The target is the 50S ribosomal protein L10 from Cyanophyceae.

Target sequence (residues carry no prefix): MGKTKEQKQEMLADIKQNLSESQLALVVDYHGLSVAEITDLRRRLLPTGSSCTIAKNTLMGIAVKEDANWQPMEQLLAGSNAFLFLKDDIGGAIKAYQEFQKTTKKQNLRVA

Starting antibody Fv (heavy chain H: and light chain L:, each numbered sequentially): VH: QVQLVQSGGGVVQPGRSLKLSCLASGYTFTAYAMNWVKQRPGRGLEWIGRIRPGRGTTHYNQDFKDRFTISRDKSKNTLYLQMNSLRPEDTAVYYCARDNYRGIPDWGQGTLVTVSS VL: DIQMTQSPSTLSASVGDRVTITCKASENIINILSWYQQKPGKAPKLLIYGASNLDTGVPSRFSGSGSGTDFTLTISSLQPDDFATYYCGQRFNRRGTFGQGTKVEVK

Computed backbone of the complex, before any changes:
Amino acid sequence: MGKTKEQKQEMLADIKQNLSESQLALVVDYHGLSVAEITDLRRRLLPTGSSCTIAKNTLMGIAVKEDANWQPMEQLLAGSNAFLFLKDDIGGAIKAYQEFQKTTKKQNLRVA
Amino acid sequence: QVQLVQSGGGVVQPGRSLKLSCLASGYTFTAYAMNWVKQRPGRGLEWIGRIRPGRGTTHYNQDFKDRFTISRDKSKNTLYLQMNSLRPEDTAVYYCARDNYRGIPDWGQGTLVTVSS
Amino acid sequence: DIQMTQSPSTLSASVGDRVTITCKASENIINILSWYQQKPGKAPKLLIYGASNLDTGVPSRFSGSGSGTDFTLTISSLQPDDFATYYCGQRFNRRGTFGQGTKVEVK
């Protein structure tokens, strides 16, 4: 799954936009989650204004180094990560993730 | 430098309408949410609502939702507050403010609205 | 709605004093709390975001602490410029709310 320099630049810009719009991010190890489970998580997050993005750790690492507010996330960038960018209704998004977690019984969460 | 320049206030009679304006400059208008905040004389801050200017998505304090509408014009970098059916208790200074998603760092100078009975 | 309760409502202090203002949220908001300063006739000014992070240009005598429901704003050595009203605010959910304010006035 190679990406052109232009595609990586577009993904990086999208990541930076999400970081700038978010007060909190959840770093979720999606290893062992099915496509159906990830789709369910996205559906649960939609009403809260929050989003779920799968991104390579190296690309996220570049984005967070450029933003001192997100620099602490660097220590969480290992493994296969989905990033939940918590926006408009942060409390609602956390509840949505907690309900999702009860359904799947998987221990995947870190908070940035 | 971020600047929020407000206009449109004044003295109005109860039951009438007024539209406040907030001209934004010094940043990408669509990249940040915008808030309206009410402050009655000698009172604290009361959040009215918020808009994401890119998509136009709004969220309101329920106490204002029936009478107040937040909108914007992206081509003019201008935020609006439409206030209908004004009451004496709506007499206040109204602030527009830029939300950088971590806090609310940039505030307009405030617009006084006086609703005289 | 998340109610924000500040104490005290009014505080008399002298230049050089350590000033402490508290803010209590009606439910857990993690650290998603900001502090604002407002002087008469002026717009509020952001001091602290994320409970403990100083906004750009804010003097280091200001500090914030706390998480969950209990938060504190501290001014380590009060200066003449610090006589003002202080507000905490949250936007943990869609409806942001402010505390009722704490007026810091000359003793």

All structures here are computed, so every effect on binding is a prediction rather than a measurement.

## Mutant 1

H:Tyr101 to Val is paired with L:Asn53 to Lys. In CDR-H3, the tyrosine lies against the target's helical Ser20 and Glu21, while the CDR-L2 asparagine has no stable contact. Predicted affinity rises, and this mutant becomes the parent.

H:Val101 sits against Gln23, Asn69 and Trp70, and L:Lys53 makes no lasting contact. In CDR-H1, H:Thr30 and H:Ala31 gain backbone hydrogen bonds to Gln17 and Ser20, respectively, and H:Tyr32 meets Ser20. This closer fit may explain the gain.

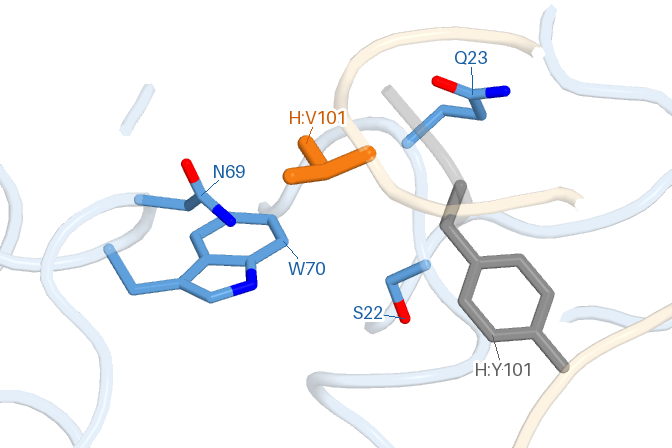
H:Tyr101 to Val near Gln23, Asn69 and Trp70, with the old binder overlaid on the new pose, the old side chain gray, the new one orange and target residues blue. Throughout, dashed lines are the polar contacts of just the one model drawn; only those that persist from model to model count as bonds in the text.

## Mutant 2

The mutations are H:Asn100 to Asp, H:Val101 to Tyr and, in CDR-L3, L:Asn93 to Ser. H:Asn100 grazes Gln23, the valine contacts Gln23, Asn69 and Trp70, and L:Asn93 brushes Asp88, Asp89 and Ile90. The mutant is predicted to bind more tightly, and all three mutations are kept.

The restored tyrosine contacts Ser20 and Asn69 and forms a main-chain hydrogen bond with Ser20. H:Asp100 and L:Ser93 remain peripheral. The earlier CDR-H1 bonds give way to ones from H:Ala31 to Gln17 and H:Tyr32 to Ser20, suggesting a better grip on this helix.

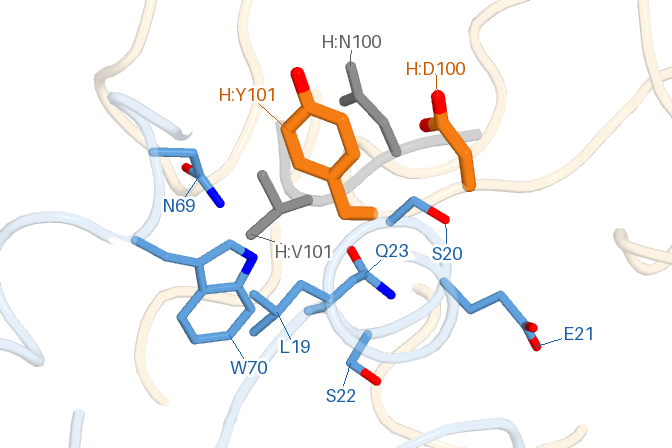
H:Val101 to Tyr and H:Asn100 to Asp beside Ser20, Glu21, Gln23 and Asn69.

## Mutant 3

This mutant combines H:Tyr101 to Phe, H:Gly103 to Lys and the framework mutation L:Tyr49 to Trp. H:Tyr101 holds Ser20 and Asn69, while H:Gly103 and L:Tyr49 only skim Gln23 and Asn69, respectively. Predicted affinity falls, so the parent stays.

H:Phe101 rests on Glu21 without the Ser20 bond, H:Lys103 finds no steady partner, and L:Trp49 contacts Gln23 and Asn69. CDR-H1 loses its bonds to Gln17 and Ser20, which probably outweighs the gains.

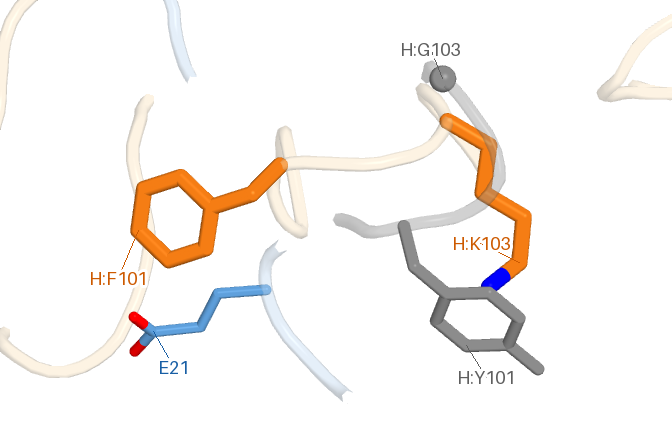
H:Tyr101 to Phe and H:Gly103 to Lys with Glu21, the old binder overlaid on the new pose.

## Mutant 4

H:Ala31 to Gly accompanies L:Arg91 to Thr. The alanine's backbone bonds to Gln17, and the CDR-L3 arginine lightly touches Gln23, Asp88 and Ile90. The pair is predicted to stabilize the complex and is carried forward.

H:Gly31 keeps the Gln17 bond, L:Thr91 hydrogen-bonds to Gln23 through both backbone and side chain, and H:Arg52 gains contact with Lys87. A short hydroxyl side chain plausibly suits this strand glutamine better than a long, flexible cation, though neither mutation is tested alone.

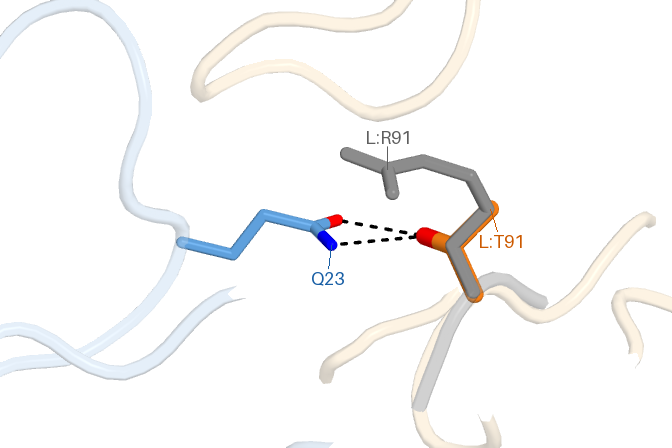
L:Arg91 to Thr next to Gln23.

## Mutant 5

H:Gly31 to Tyr and H:Gly103 to Ile replace the glycines that bond to Gln17 and graze Gln23, respectively. Predicted affinity is far lower, and the parent is retained.

No reliable binding mode emerges. Added bulk may crowd the target or distort either loop.

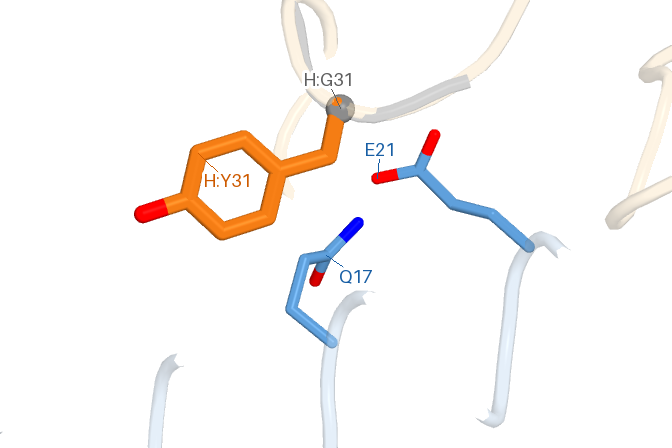
H:Gly31 to Tyr near Gln17 and Glu21, overlaid on the parent's pose.

## Mutant 6

Here the mutations are H:Asp100 to Asn, H:Tyr101 to Gln and L:Ser93 to Asn. The aspartate skims Ser20, Glu21 and Gln23, the tyrosine holds Ser20 and Asn69, and the serine borders Asp88 and Asp89. This combination is predicted to bind more weakly and is dropped.

Both asparagines stay peripheral. H:Gln101 preserves the main-chain bond to Ser20 but loses Asn69, which also trades a hydrogen bond with L:Lys53 for one with L:Tyr49. The tyrosine ring may span Ser20 and Asn69 better than glutamine does.

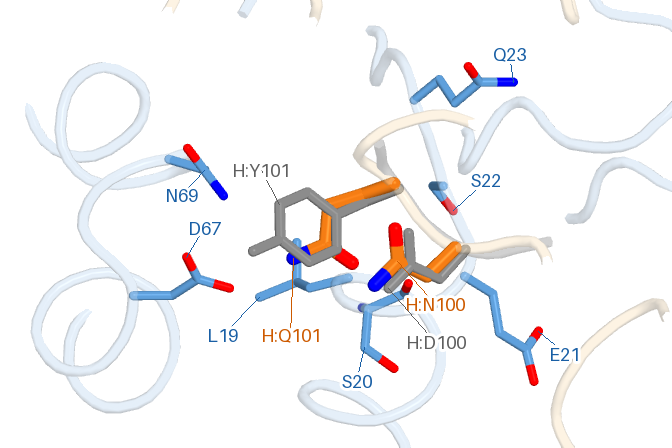
H:Tyr101 to Gln and H:Asp100 to Asn near Ser20, Glu21, Gln23 and Asn69.

## Mutant 7

H:Asp99 to Ser alone changes a CDR-H3 residue with no persistent target contact. Predicted affinity is higher, making this the new parent.

The serine is also out of contact, but L:Arg94 gains a salt bridge to Asp89 while H:Arg52 leaves Lys87. The effect appears indirect, perhaps through loop shape or less negative charge near an acidic surface.

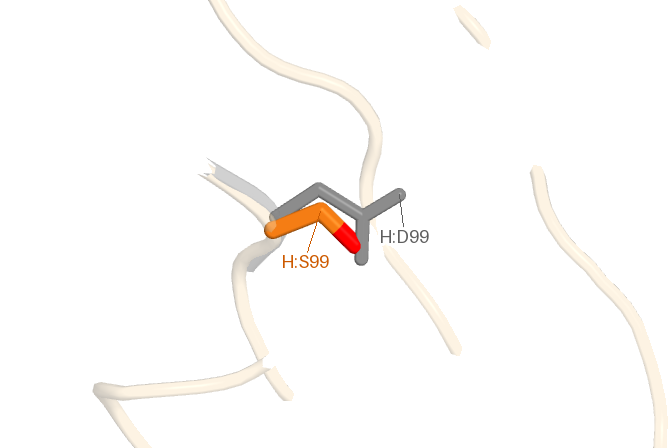
H:Asp99 to Ser, with no target residue close enough to draw.

## Mutant 8

H:Gly31 to Asn, H:Arg52 to Gly and L:Ser93 to Asn are introduced together. The glycine bonds to Gln17, the CDR-H2 arginine forms salt bridges with Glu21 and Asp88, and the serine brushes Asp88 and Asp89. The set is predicted to destabilize the complex greatly and is not kept.

H:Asn31 loses the Gln17 bond, H:Gly52 has no stable contact, and L:Asn93 remains marginal. H:Arg50 takes over Asp88, but the L:Arg94 bridge to Asp89 disappears. Removing the cation that joins two target carboxylates is a likely contributor.

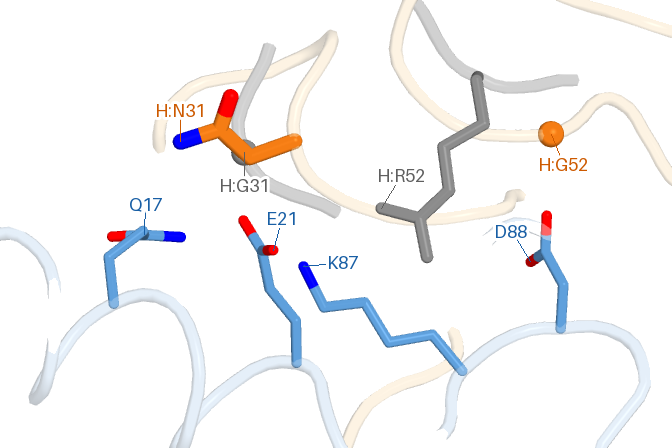
H:Gly31 to Asn and H:Arg52 to Gly with Gln17, Glu21, Lys87 and Asp88.

## Mutant 9

H:Tyr32 to Ser and H:Tyr101 to Lys replace two rings that flank Ser20. The first hydrogen-bonds to it and also covers Glu21, while the second bonds through its backbone and reaches Asn69. Predicted affinity falls sharply, leaving the parent in place.

H:Ser32 loses steady contact, and H:Lys101 turns to Gln23, Asn69 and Trp70, bonding to the Gln23 backbone. The H:Arg52 salt bridge to Glu21 also breaks. Serine is probably too short to replace the ring against the helix.

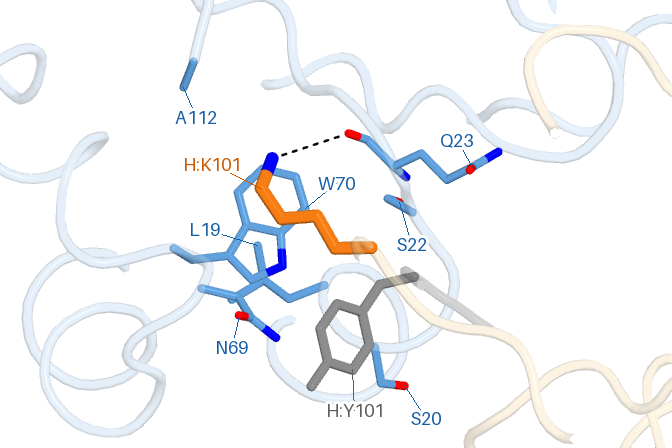
H:Tyr101 to Lys among Ser20, Gln23, Asn69 and Trp70.

## Mutant 10

L:Ser93 to Tyr alters a residue in light contact with the loop residues Asp88 and Asp89. The mutant is predicted to bind far more weakly and is set aside.

Its placement on the target is uncertain. Serine and asparagine both fit here, so the large ring may crowd the acidic loop or displace neighboring L:Phe92 and L:Arg94.

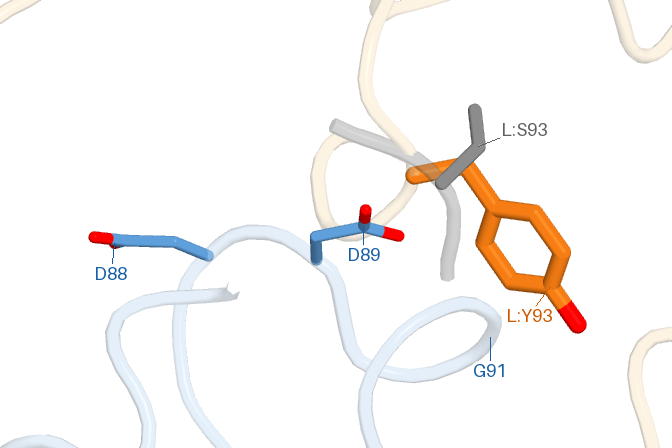
L:Ser93 to Tyr near Asp88, Asp89 and Gly91, overlaid on the parent's pose.

## Mutant 11

L:Phe92 to Thr replaces a ring that lies on the helical Ile90, Gly91 and Ile94, with main-chain hydrogen bonds to the first two. Predicted affinity is much lower, and the parent stands.

The model yields no dependable pose. Threonine probably cannot cover this hydrophobic patch, where Gly91 leaves room for a flat ring, and the backbone pairing may depend on that fit.

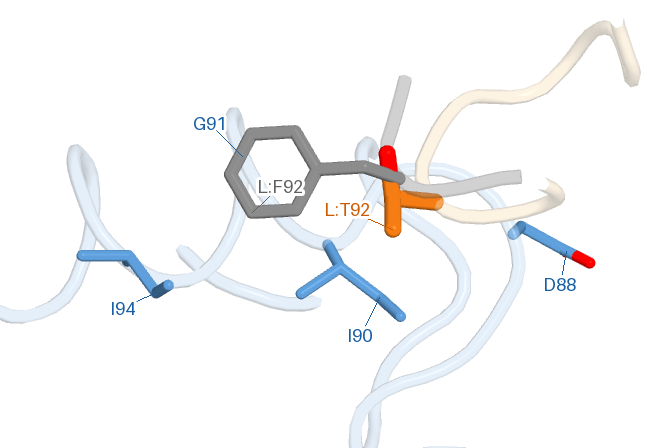
L:Phe92 to Thr beside Asp88, Ile90, Gly91 and Ile94.

## Mutant 12

This mutant carries H:Tyr101 to Lys, L:Phe92 to Tyr and L:Arg94 to Leu. The tyrosine holds Ser20 and Asn69, the phenylalanine covers Ile90, Gly91 and Ile94, and the arginine bonds to Asp89 and the Pro47 backbone. The mutations are predicted to destabilize the complex and are discarded.

H:Lys101 shifts to Gln23, Asn69 and Trp70. L:Tyr92 stays on Ile90 and Gly91 but loses Ile94 and the Gly91 bond. L:Leu94 contacts Asp88 yet cannot form a salt bridge. Any of these losses could contribute.

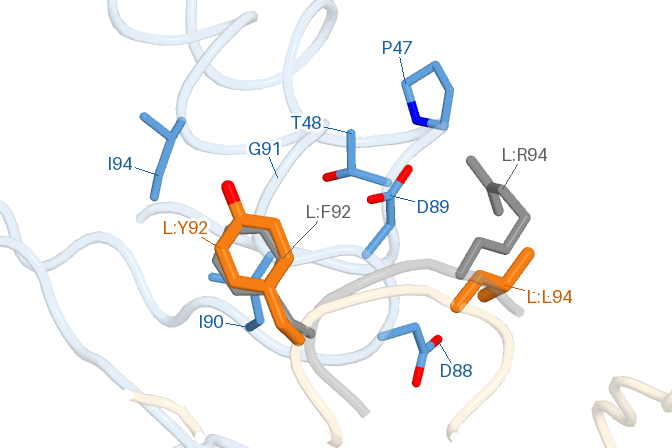
L:Phe92 to Tyr and L:Arg94 to Leu near Pro47, Asp88, Asp89, Ile90 and Ile94.

## Mutant 13

H:Gly31 to Leu and H:Gly103 to Lys join L:Ile30 to Phe in CDR-L1. The glycines bond to Gln17 and skim Gln23, respectively, and the isoleucine grazes Leu24 and Ile94. Predicted affinity falls steeply, so the parent is unchanged.

No trustworthy complex is obtained. All three side chains grow, making crowding plausible, but its source is unresolved.

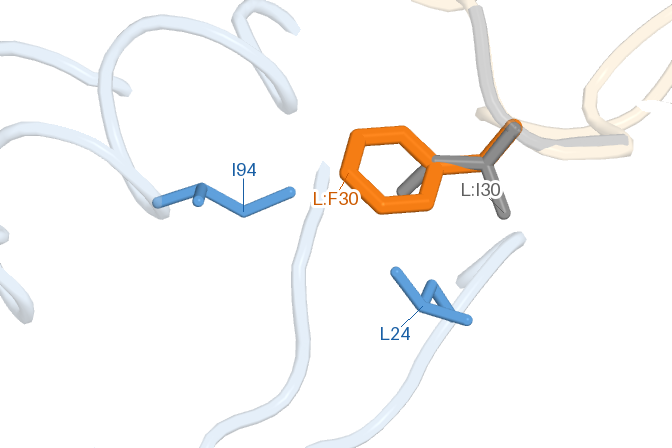
L:Ile30 to Phe near Leu24 and Ile94, overlaid on the parent's pose.

## Mutant 14

The mutations are H:Tyr32 to Arg, L:Lys53 to Leu and L:Ser93 to Val. The tyrosine engages Ser20 and Glu21, the lysine hydrogen-bonds to Asn69, and the serine borders Asp88 and Asp89. The mutant is predicted to bind much more weakly and is not adopted.

Its binding mode is unresolved, so contacts offer no explanation. Losing the ring at Ser20 or the hydrogen-bond donor at Asn69 could matter.

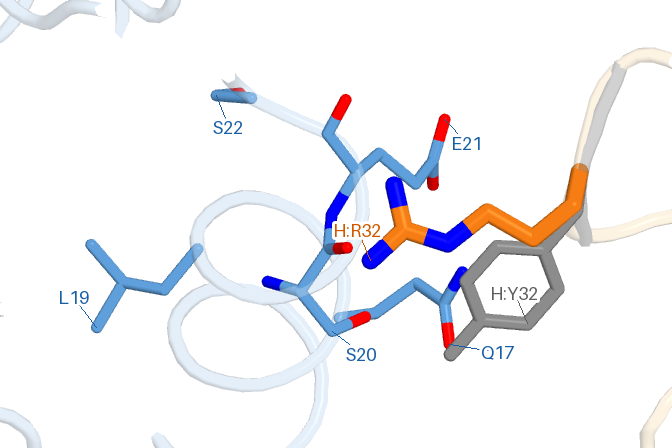
H:Tyr32 to Arg near Gln17, Ser20 and Glu21, overlaid on the parent's pose.

## Mutant 15

H:Tyr101 to Arg is combined with L:Tyr49 to Gln. The first tyrosine holds Ser20 and Asn69, and the second just reaches Asn69. Predicted affinity is lower, and the parent remains.

H:Arg101 lies against Trp70 and bonds to the backbones of Gln23, Asn69 and Ala112, while L:Gln49 has no steady contact. However, the main-chain bond from position 101 to Ser20 is gone, and H:Tyr32 loses its Ser20 bond and Glu21 contact. The new bonds apparently do not compensate.

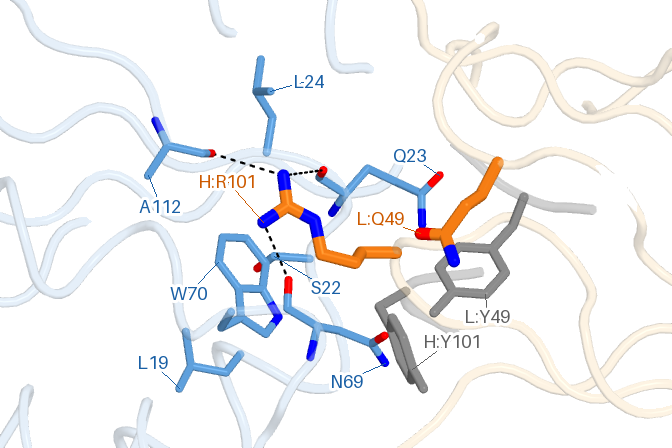
H:Tyr101 to Arg and L:Tyr49 to Gln near Gln23, Asn69, Trp70 and Ala112.

## Mutant 16

H:Arg52 to Leu and L:Phe92 to Leu replace the residue bridging Glu21 and Asp88 and the ring covering Ile90, Gly91 and Ile94. The pair is predicted to destabilize the complex severely and is rejected.

The antibody cannot be placed reliably. Leucine offers neither a charge nor a flat aromatic face, so both mutations may contribute.

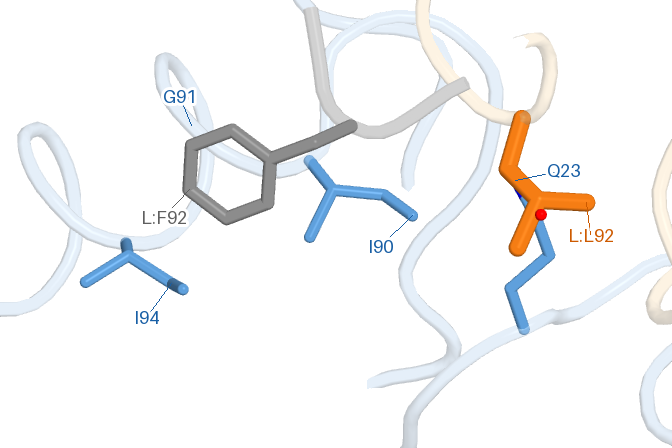
L:Phe92 to Leu near Gln23, Ile90, Gly91 and Ile94, overlaid on the parent's pose.

## What the predictions favor

Mutant 7 is the best design, with a confidently modeled interface and far higher predicted affinity than the start. It carries H:Ala31 to Gly, H:Asp99 to Ser, H:Asn100 to Asp, L:Asn53 to Lys, L:Arg91 to Thr and L:Asn93 to Ser.

Final sequence: VH: QVQLVQSGGGVVQPGRSLKLSCLASGYTFTGYAMNWVKQRPGRGLEWIGRIRPGRGTTHYNQDFKDRFTISRDKSKNTLYLQMNSLRPEDTAVYYCARSDYRGIPDWGQGTLVTVSS VL: DIQMTQSPSTLSASVGDRVTITCKASENIINILSWYQQKPGKAPKLLIYGASKLDTGVPSRFSGSGSGTDFTLTISSLQPDDFATYYCGQTFSRRGTFGQGTKVEVK

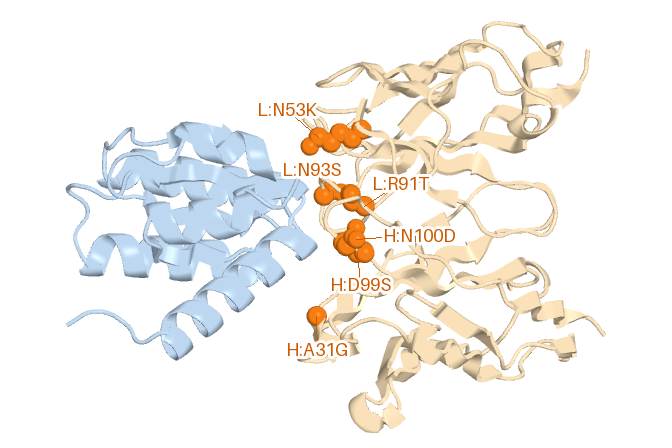
The final complex, with the target pale blue, the binder pale orange and side chains that differ from the start as orange spheres.

The predictions favor phenylalanine at L:92, covering Ile90, Gly91 and Ile94, and tyrosines at H:32 and H:101 around Ser20. Arginines at H:52 and L:94 complement Glu21, Asp88 and Asp89. Threonine at L:91 and lysine at L:53 supply hydrogen bonds to Gln23 and Asn69, while L:Ile32 rests against Gln23 and Ile90. Away from the interface, serine is preferred to aspartate at H:99.

Single mutations argue against threonine at L:92 and a bulky ring at L:93. Less directly, combined mutations argue against enlarging H:Gly31 or H:Gly103, removing either arginine's charge, or replacing the tyrosines around Ser20 with basic or smaller polar side chains.